Designing a minibinder for a Holliday junction resolvase

A histidine stands among the hydrophobic side chains of the target's first helix, offering a ring that can both pack and form hydrogen bonds. The target is a Holliday junction resolvase from Streptomycetaceae, and the binder is a three-helix protein of 68 residues. All structures and binding outcomes here are model predictions, so experiments might show something different.

Target sequence: MTIDDIARAHAQLDRALRTTAHVIVMPTGLRLMNSNERPHPRVRALRTKALREAAREMAMLADLPHLNRAHIYCHLRATNRARRDPGNWYPSAKACVDGLVDAGVLDDDDHTRVIGPDMRLAPEVVRGGQLVITLIELPS

Starting binder: QSREQILLIDIRNKTLEIIFYAKQGDKKRVEKLIKETLRLFKEMGGSPEMKRIKREFKKIFESLLAKQ

That histidine is target His10, which meets binder Thr15, Leu16 and Phe57 at the outset. Each variant is made from and compared with the template, the best design so far, and its changes carry forward only if it improves on that template.

1. Problem: What does R12K do to the interaction with the target? Solution: Nothing notable; the predicted interaction holds. Arg12, in binder helix 1, rests against target Leu13 and forms a salt bridge with target Asp14. Lysine keeps both and also reaches target His10 and Leu17, so either long, positive side chain seems to serve.

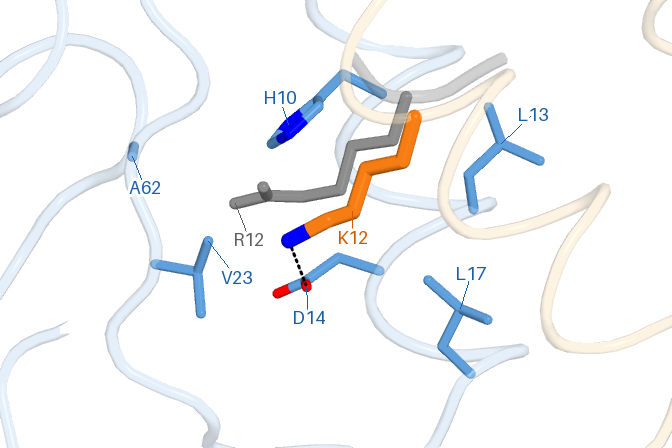
R12K near target His10, Leu13, Asp14 and Leu17, with the old side chain gray, the new one orange and target residues blue. Only one of the repeated predictions is pictured each time, with dashes for its possible hydrogen bonds; some don't hold up in repeat predictions, and the text doesn't count them.

2. Problem: Would K23R make the binder hold the target any differently? Solution: No, predicted binding is essentially unchanged. Arginine preserves the salt bridge from binder helix 1 to target Glu57, and its added contact with target Leu61 brings no evident benefit.

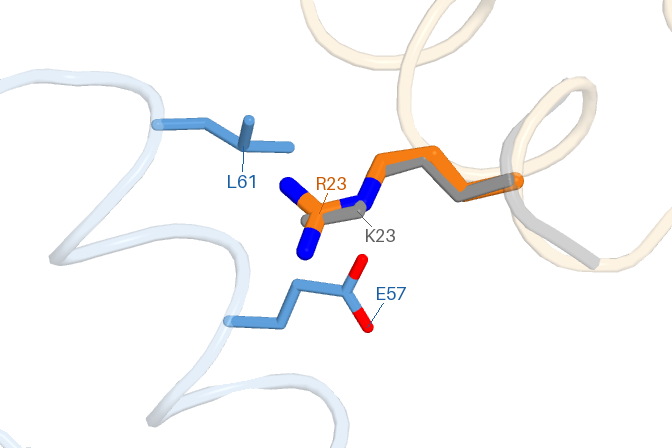
K23R beside target Glu57 and Leu61.

3. Problem: Would the R29Y variant bind better or worse than the template? Solution: Worse, by prediction. Arg29, in binder helix 2, only grazes the target loop at Thr28 and Gly29. The variant cannot be placed reliably on the target, and such light original contacts do not explain the loss.

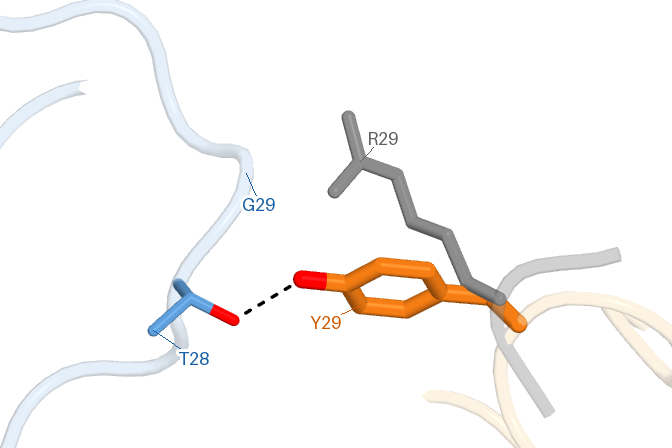
R29Y beside target Thr28 and Gly29.

4. Problem: Is a variant with Q5Y and E17S better, worse or the same for binding? Solution: It is predicted to be far worse. In binder helix 1, Gln5 hydrogen-bonds to the backbone of target Ala16 and Arg18, while Glu17 touches target Pro27 and hydrogen-bonds to target Thr28. Disrupting these links may matter, but the variant's placement is uncertain and neither change is tested alone.

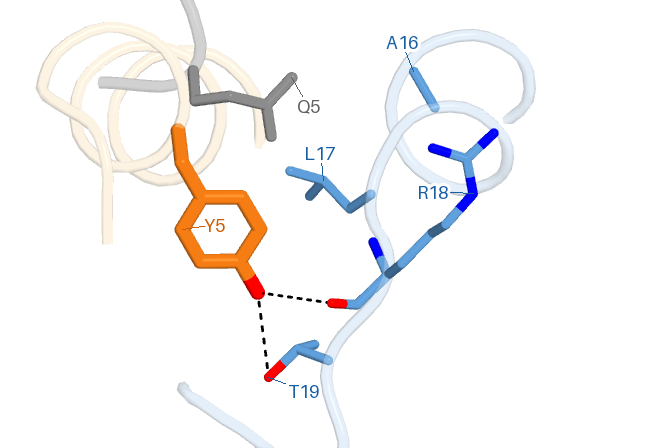
Q5Y near target Ala16, Leu17, Arg18 and Thr19.

5. Problem: Does I53L tend to improve or spoil binding? Solution: It seems to do neither in the model. Ile53, in binder helix 3, lies against target Gln12 and Leu13, whereas leucine merely brushes target Ala16. The original contacts therefore appear dispensable.

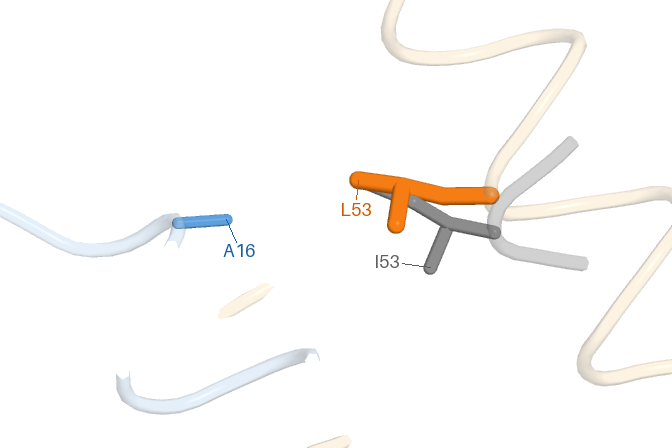
I53L near target Ala16, with the old binder laid onto the new pose.

6. Problem: What does L16F do to the interaction? Solution: It loosens the predicted interaction. Leu16, in binder helix 1, sits between target His10, Leu61 and Ala62. The phenylalanine variant has no dependable modelled arrangement, but a plausible inference is that this space suits a branched aliphatic side chain better than a broad ring.

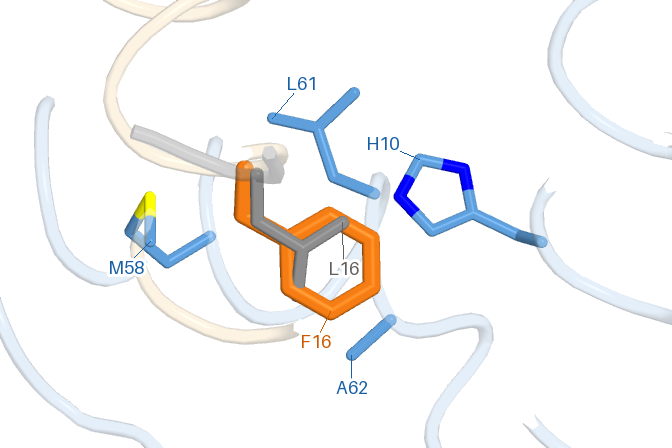
L16F among target His10, Met58, Leu61 and Ala62.

7. Problem: Would E56A leave binding any different from the template's? Solution: No, it is expected to be about the same. Glu56, in binder helix 3, only skims target Ala9 and Gln12, and alanine makes no lasting contact. The acidic group apparently contributes little here.

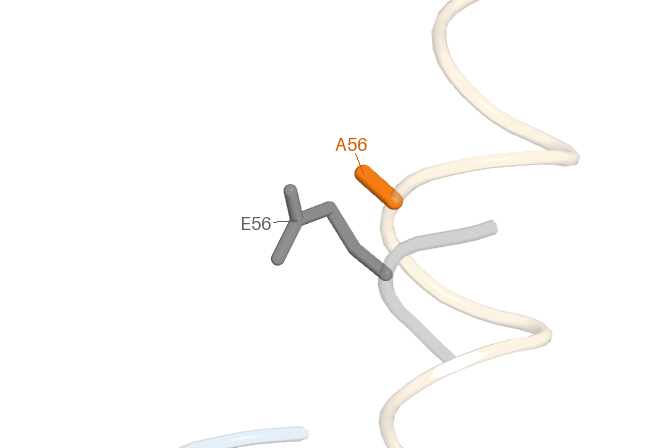
E56A, with the old binder laid onto the new pose and no target residue close enough to draw.

8. Problem: Would a variant combining L16Y and K23E bind better or worse? Solution: Worse than the template, as modelled. Binder Tyr16 keeps leucine's target neighbours, His10, Leu61 and Ala62, while binder Glu23 loses the salt bridge to target Glu57 and just brushes target Leu61. Both ring bulk and an acid near an acidic target residue could hurt, but their shares cannot be separated.

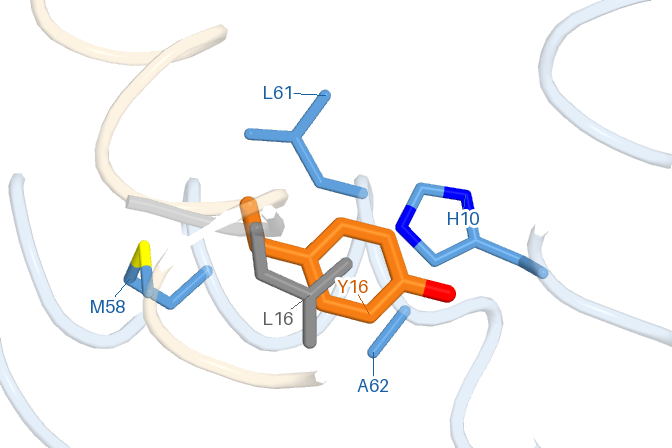
L16Y among target His10, Met58, Leu61 and Ala62.

9. Problem: Is the Q1Y variant better, worse or the same for binding? Solution: The prediction is worse. Gln1, at the binder's tip, has no stable partner, and tyrosine makes only glancing contact with target Thr19 and Ala21. Binder Gln5 loses its hydrogen bonds to the target backbone, but that also happens harmlessly with R12K and E56A, so the contacts leave this result unexplained.

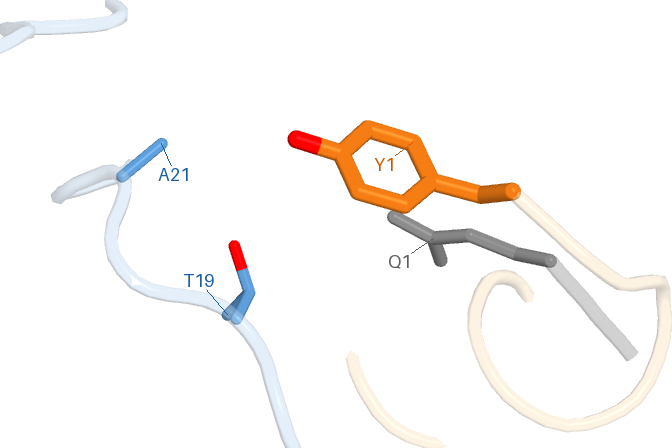
Q1Y near target Thr19 and Ala21, with the old binder laid onto the new pose.

10. Problem: Does F20I tend to improve or spoil binding? Solution: It is predicted to spoil it badly. Phe20, in binder helix 1, nestles among target Pro27, Ala54, Glu57 and Met58. No trustworthy complex emerges with isoleucine, which probably lacks the reach and flat face needed to cover this largely nonpolar patch.

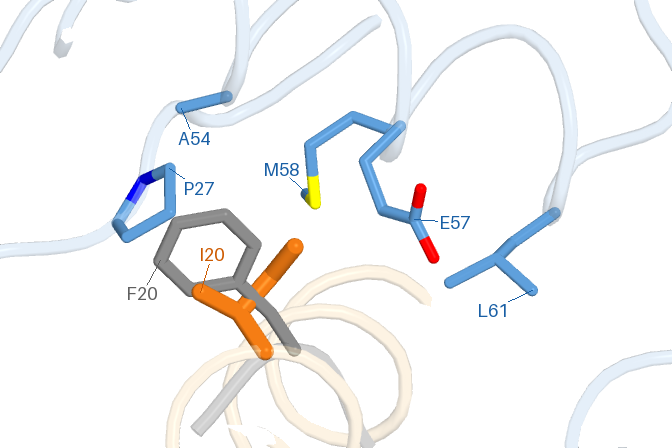
F20I among target Pro27, Ala54, Glu57, Met58 and Leu61.

11. Problem: What do L16E and I53Y together do to the interaction? Solution: They greatly loosen it in the model. Binder Leu16 meets target His10, Leu61 and Ala62, and binder Ile53 meets target Gln12 and Leu13; where their replacements sit is uncertain. Burying a charge at position 16 is likely to be costly, although the tyrosine may also contribute.

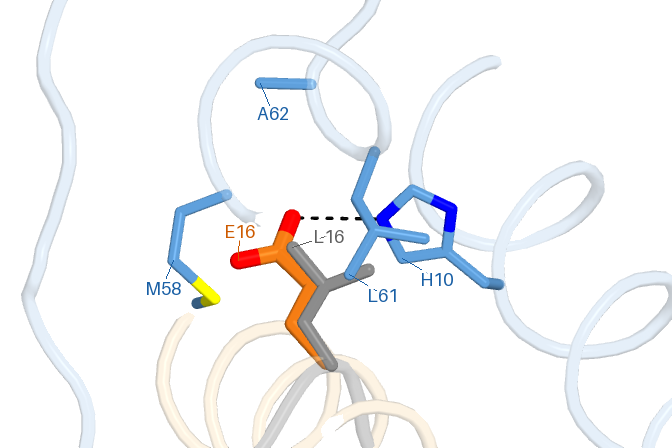
L16E among target His10, Met58, Leu61 and Ala62.

12. Problem: Would Q24H make the binder hold the target any differently? Solution: Yes, more strongly, by prediction. Gln24, in binder helix 1, has no persistent contact, whereas histidine lies against target Glu57 and hydrogen-bonds to it. Binder Lys23 loses its salt bridge to that glutamate, so the ring's mix of packing and polar bonding appears to more than compensate. Q24H enters the template.

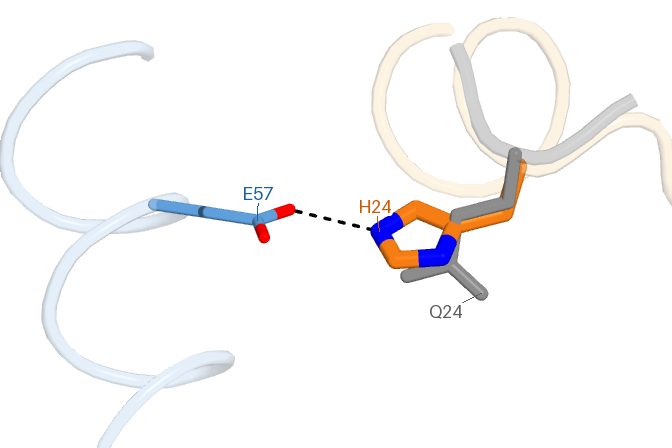
Q24H beside target Glu57.

13. Problem: Would a variant with I19P and I60P bind better or worse? Solution: Far worse, the model predicts. Ile19 in binder helix 1 and Ile60 in binder helix 3 both touch target Ile6, and the former also meets target Leu61. The variant cannot be positioned with confidence. Proline lacks the backbone amide hydrogen that helices rely on, so either helix or both may be distorted.

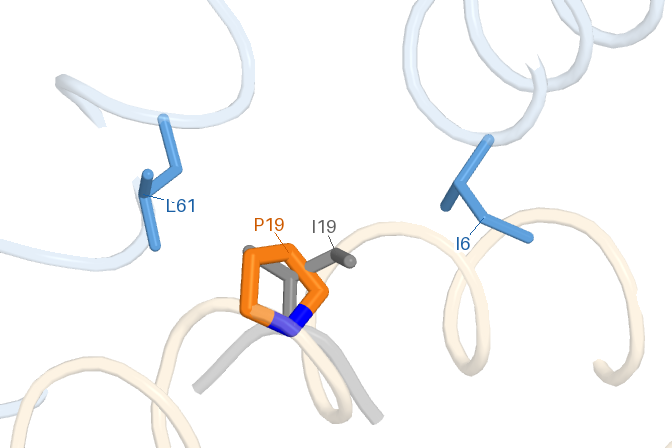
I19P near target Ile6 and Leu61.

14. Problem: Is a variant with E17L and S63M better, worse or the same for binding? Solution: Far better, as computed. Binder Leu17 gives up glutamate's hydrogen bonds to target Thr28, keeps target Pro27 and adds target Val25 and Met58. In binder helix 3, Met63 reaches target Met1, where the template's serine has no steady partner. Both changes plausibly improve hydrophobic coverage, though neither can take sole credit, and both join the template.

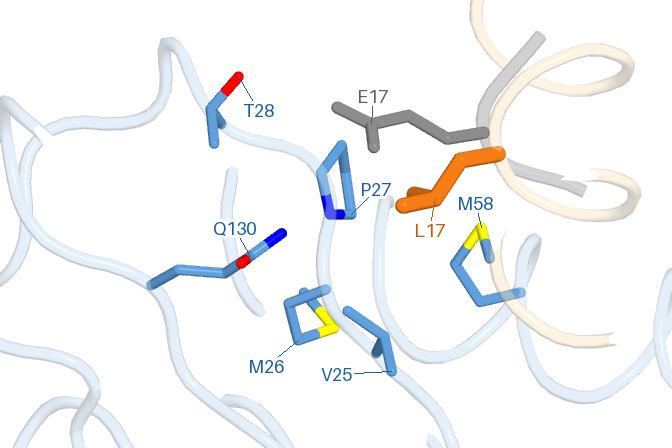
E17L near target Val25, Pro27, Thr28 and Met58.

15. Problem: Does F57Y tend to improve or spoil binding? Solution: It tends to improve predicted binding. In binder helix 3, tyrosine retains phenylalanine's contacts with target His10 and Leu13 and extends to target Leu17. Binder Gln5 and Arg12 also gain hydrogen bonds to the backbone of target Arg18 and Thr19, respectively, so some benefit may come from how helix 1 settles. F57Y is carried forward.

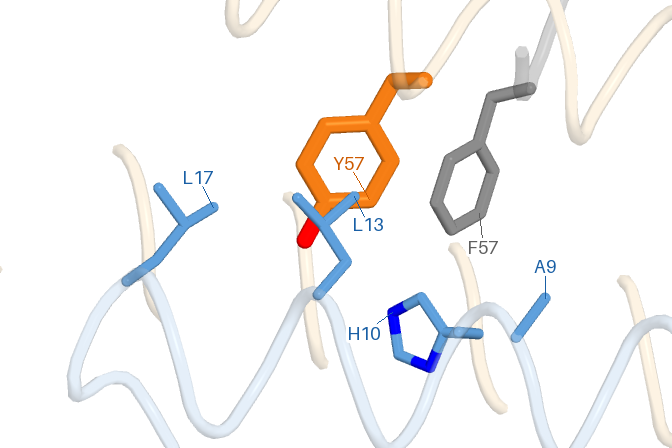
F57Y near target Ala9, His10, Leu13 and Leu17.

16. Problem: What does E56Q do to the interaction? Solution: Nothing notable is predicted. Binder Glu56 now leans on target Leu13, and glutamine does the same. As with E56A, the charge seems unimportant, and the template keeps glutamate.

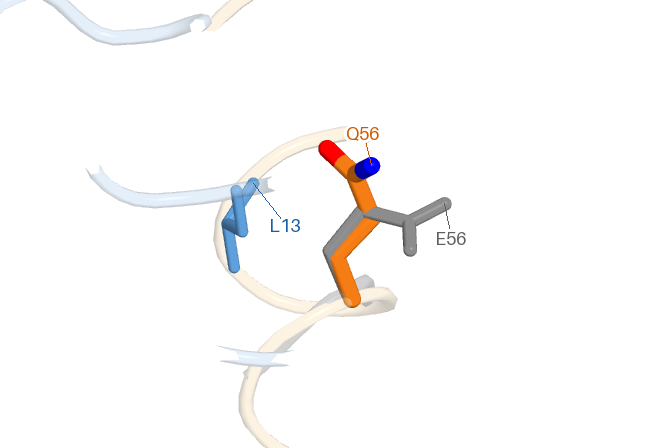
E56Q beside target Leu13.

17. Problem: Would F20Y with F61L leave binding any different? Solution: Yes, it is expected to be much weaker. Binder Tyr20 still meets target Pro27, Glu57 and Met58 but loses target Ala54 and Leu61, perhaps because its hydroxyl fits poorly. Position 61, in binder helix 3, has no regular target contact with either side chain, though shrinking it might disturb the binder's own packing. Either change could be responsible.

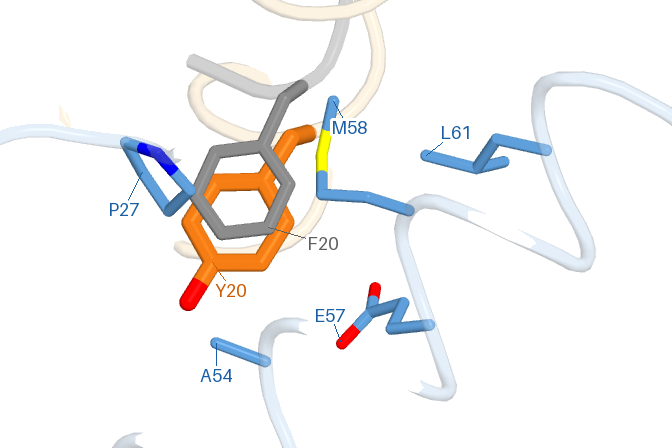
F20Y among target Pro27, Ala54, Glu57, Met58 and Leu61.

18. Problem: Would the L64Q variant bind better or worse than the template? Solution: Far worse, by prediction. Leu64, in binder helix 3, rests on target Ile6. Glutamine touches both Ile6 and Met1 of the target, but the binder shifts, and its distant Ile9 loses target Thr19 and Ala21. A polar amide at this hydrophobic spot may alter how the whole binder sits.

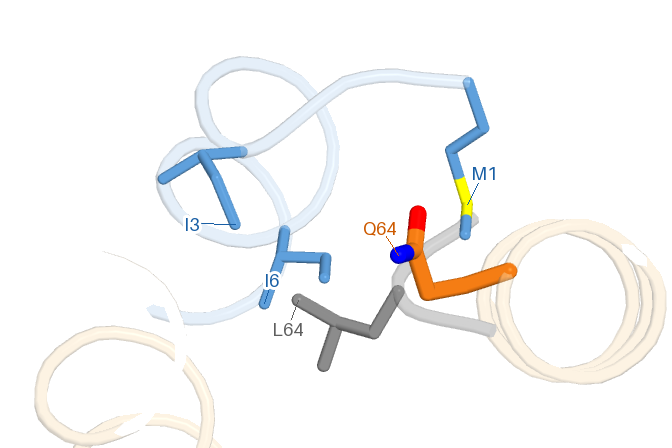
L64Q near target Met1, Ile3 and Ile6.

The best design overall carries E17L, Q24H, F57Y and S63M. Its interface is modelled with confidence, and it is predicted to bind far better than the starting binder.

Final binder: QSREQILLIDIRNKTLLIIFYAKHGDKKRVEKLIKETLRLFKEMGGSPEMKRIKREYKKIFEMLLAKQ

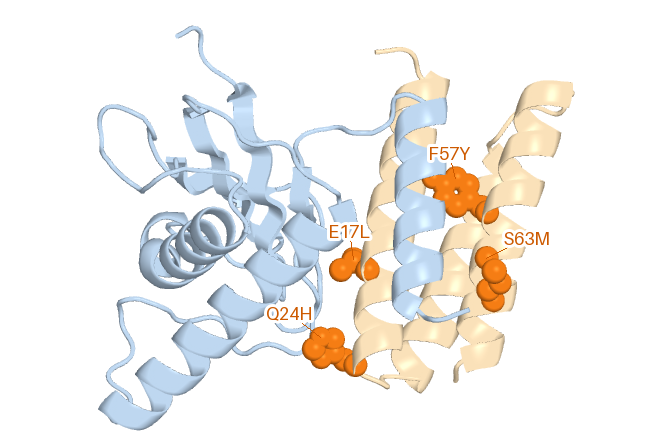
The whole final complex, with the target pale blue, the binder pale orange and side chains that differ from the start as orange spheres.

What, then, does this target want? The predictions favor a hydrophobic face on binder helix 1: leucine at 16 against target His10, Leu61 and Ala62, and phenylalanine at 20 over the patch around target Pro27 and Met58. They also favor leucine at binder position 17 together with methionine at 63, although these are tested only as a pair.

Around that face, the favored binder has a positive side chain at 12 for target Asp14, lysine or arginine at 23, and histidine at 24 for target Glu57. On helix 3, it has tyrosine at 57 along target His10, Leu13 and Leu17, and leucine at 64 against target Ile6. Binder position 53 tolerates leucine, and 56 needs no charge.

The predictions disfavor phenylalanine at binder position 16, isoleucine at 20, glutamine at 64, and tyrosine at 1 or 29. With less certainty about the individual causes, the paired changes warn against prolines in the contact helices, acids at 16 or 23, tyrosine at 16, Q5Y with E17S, and F20Y with F61L.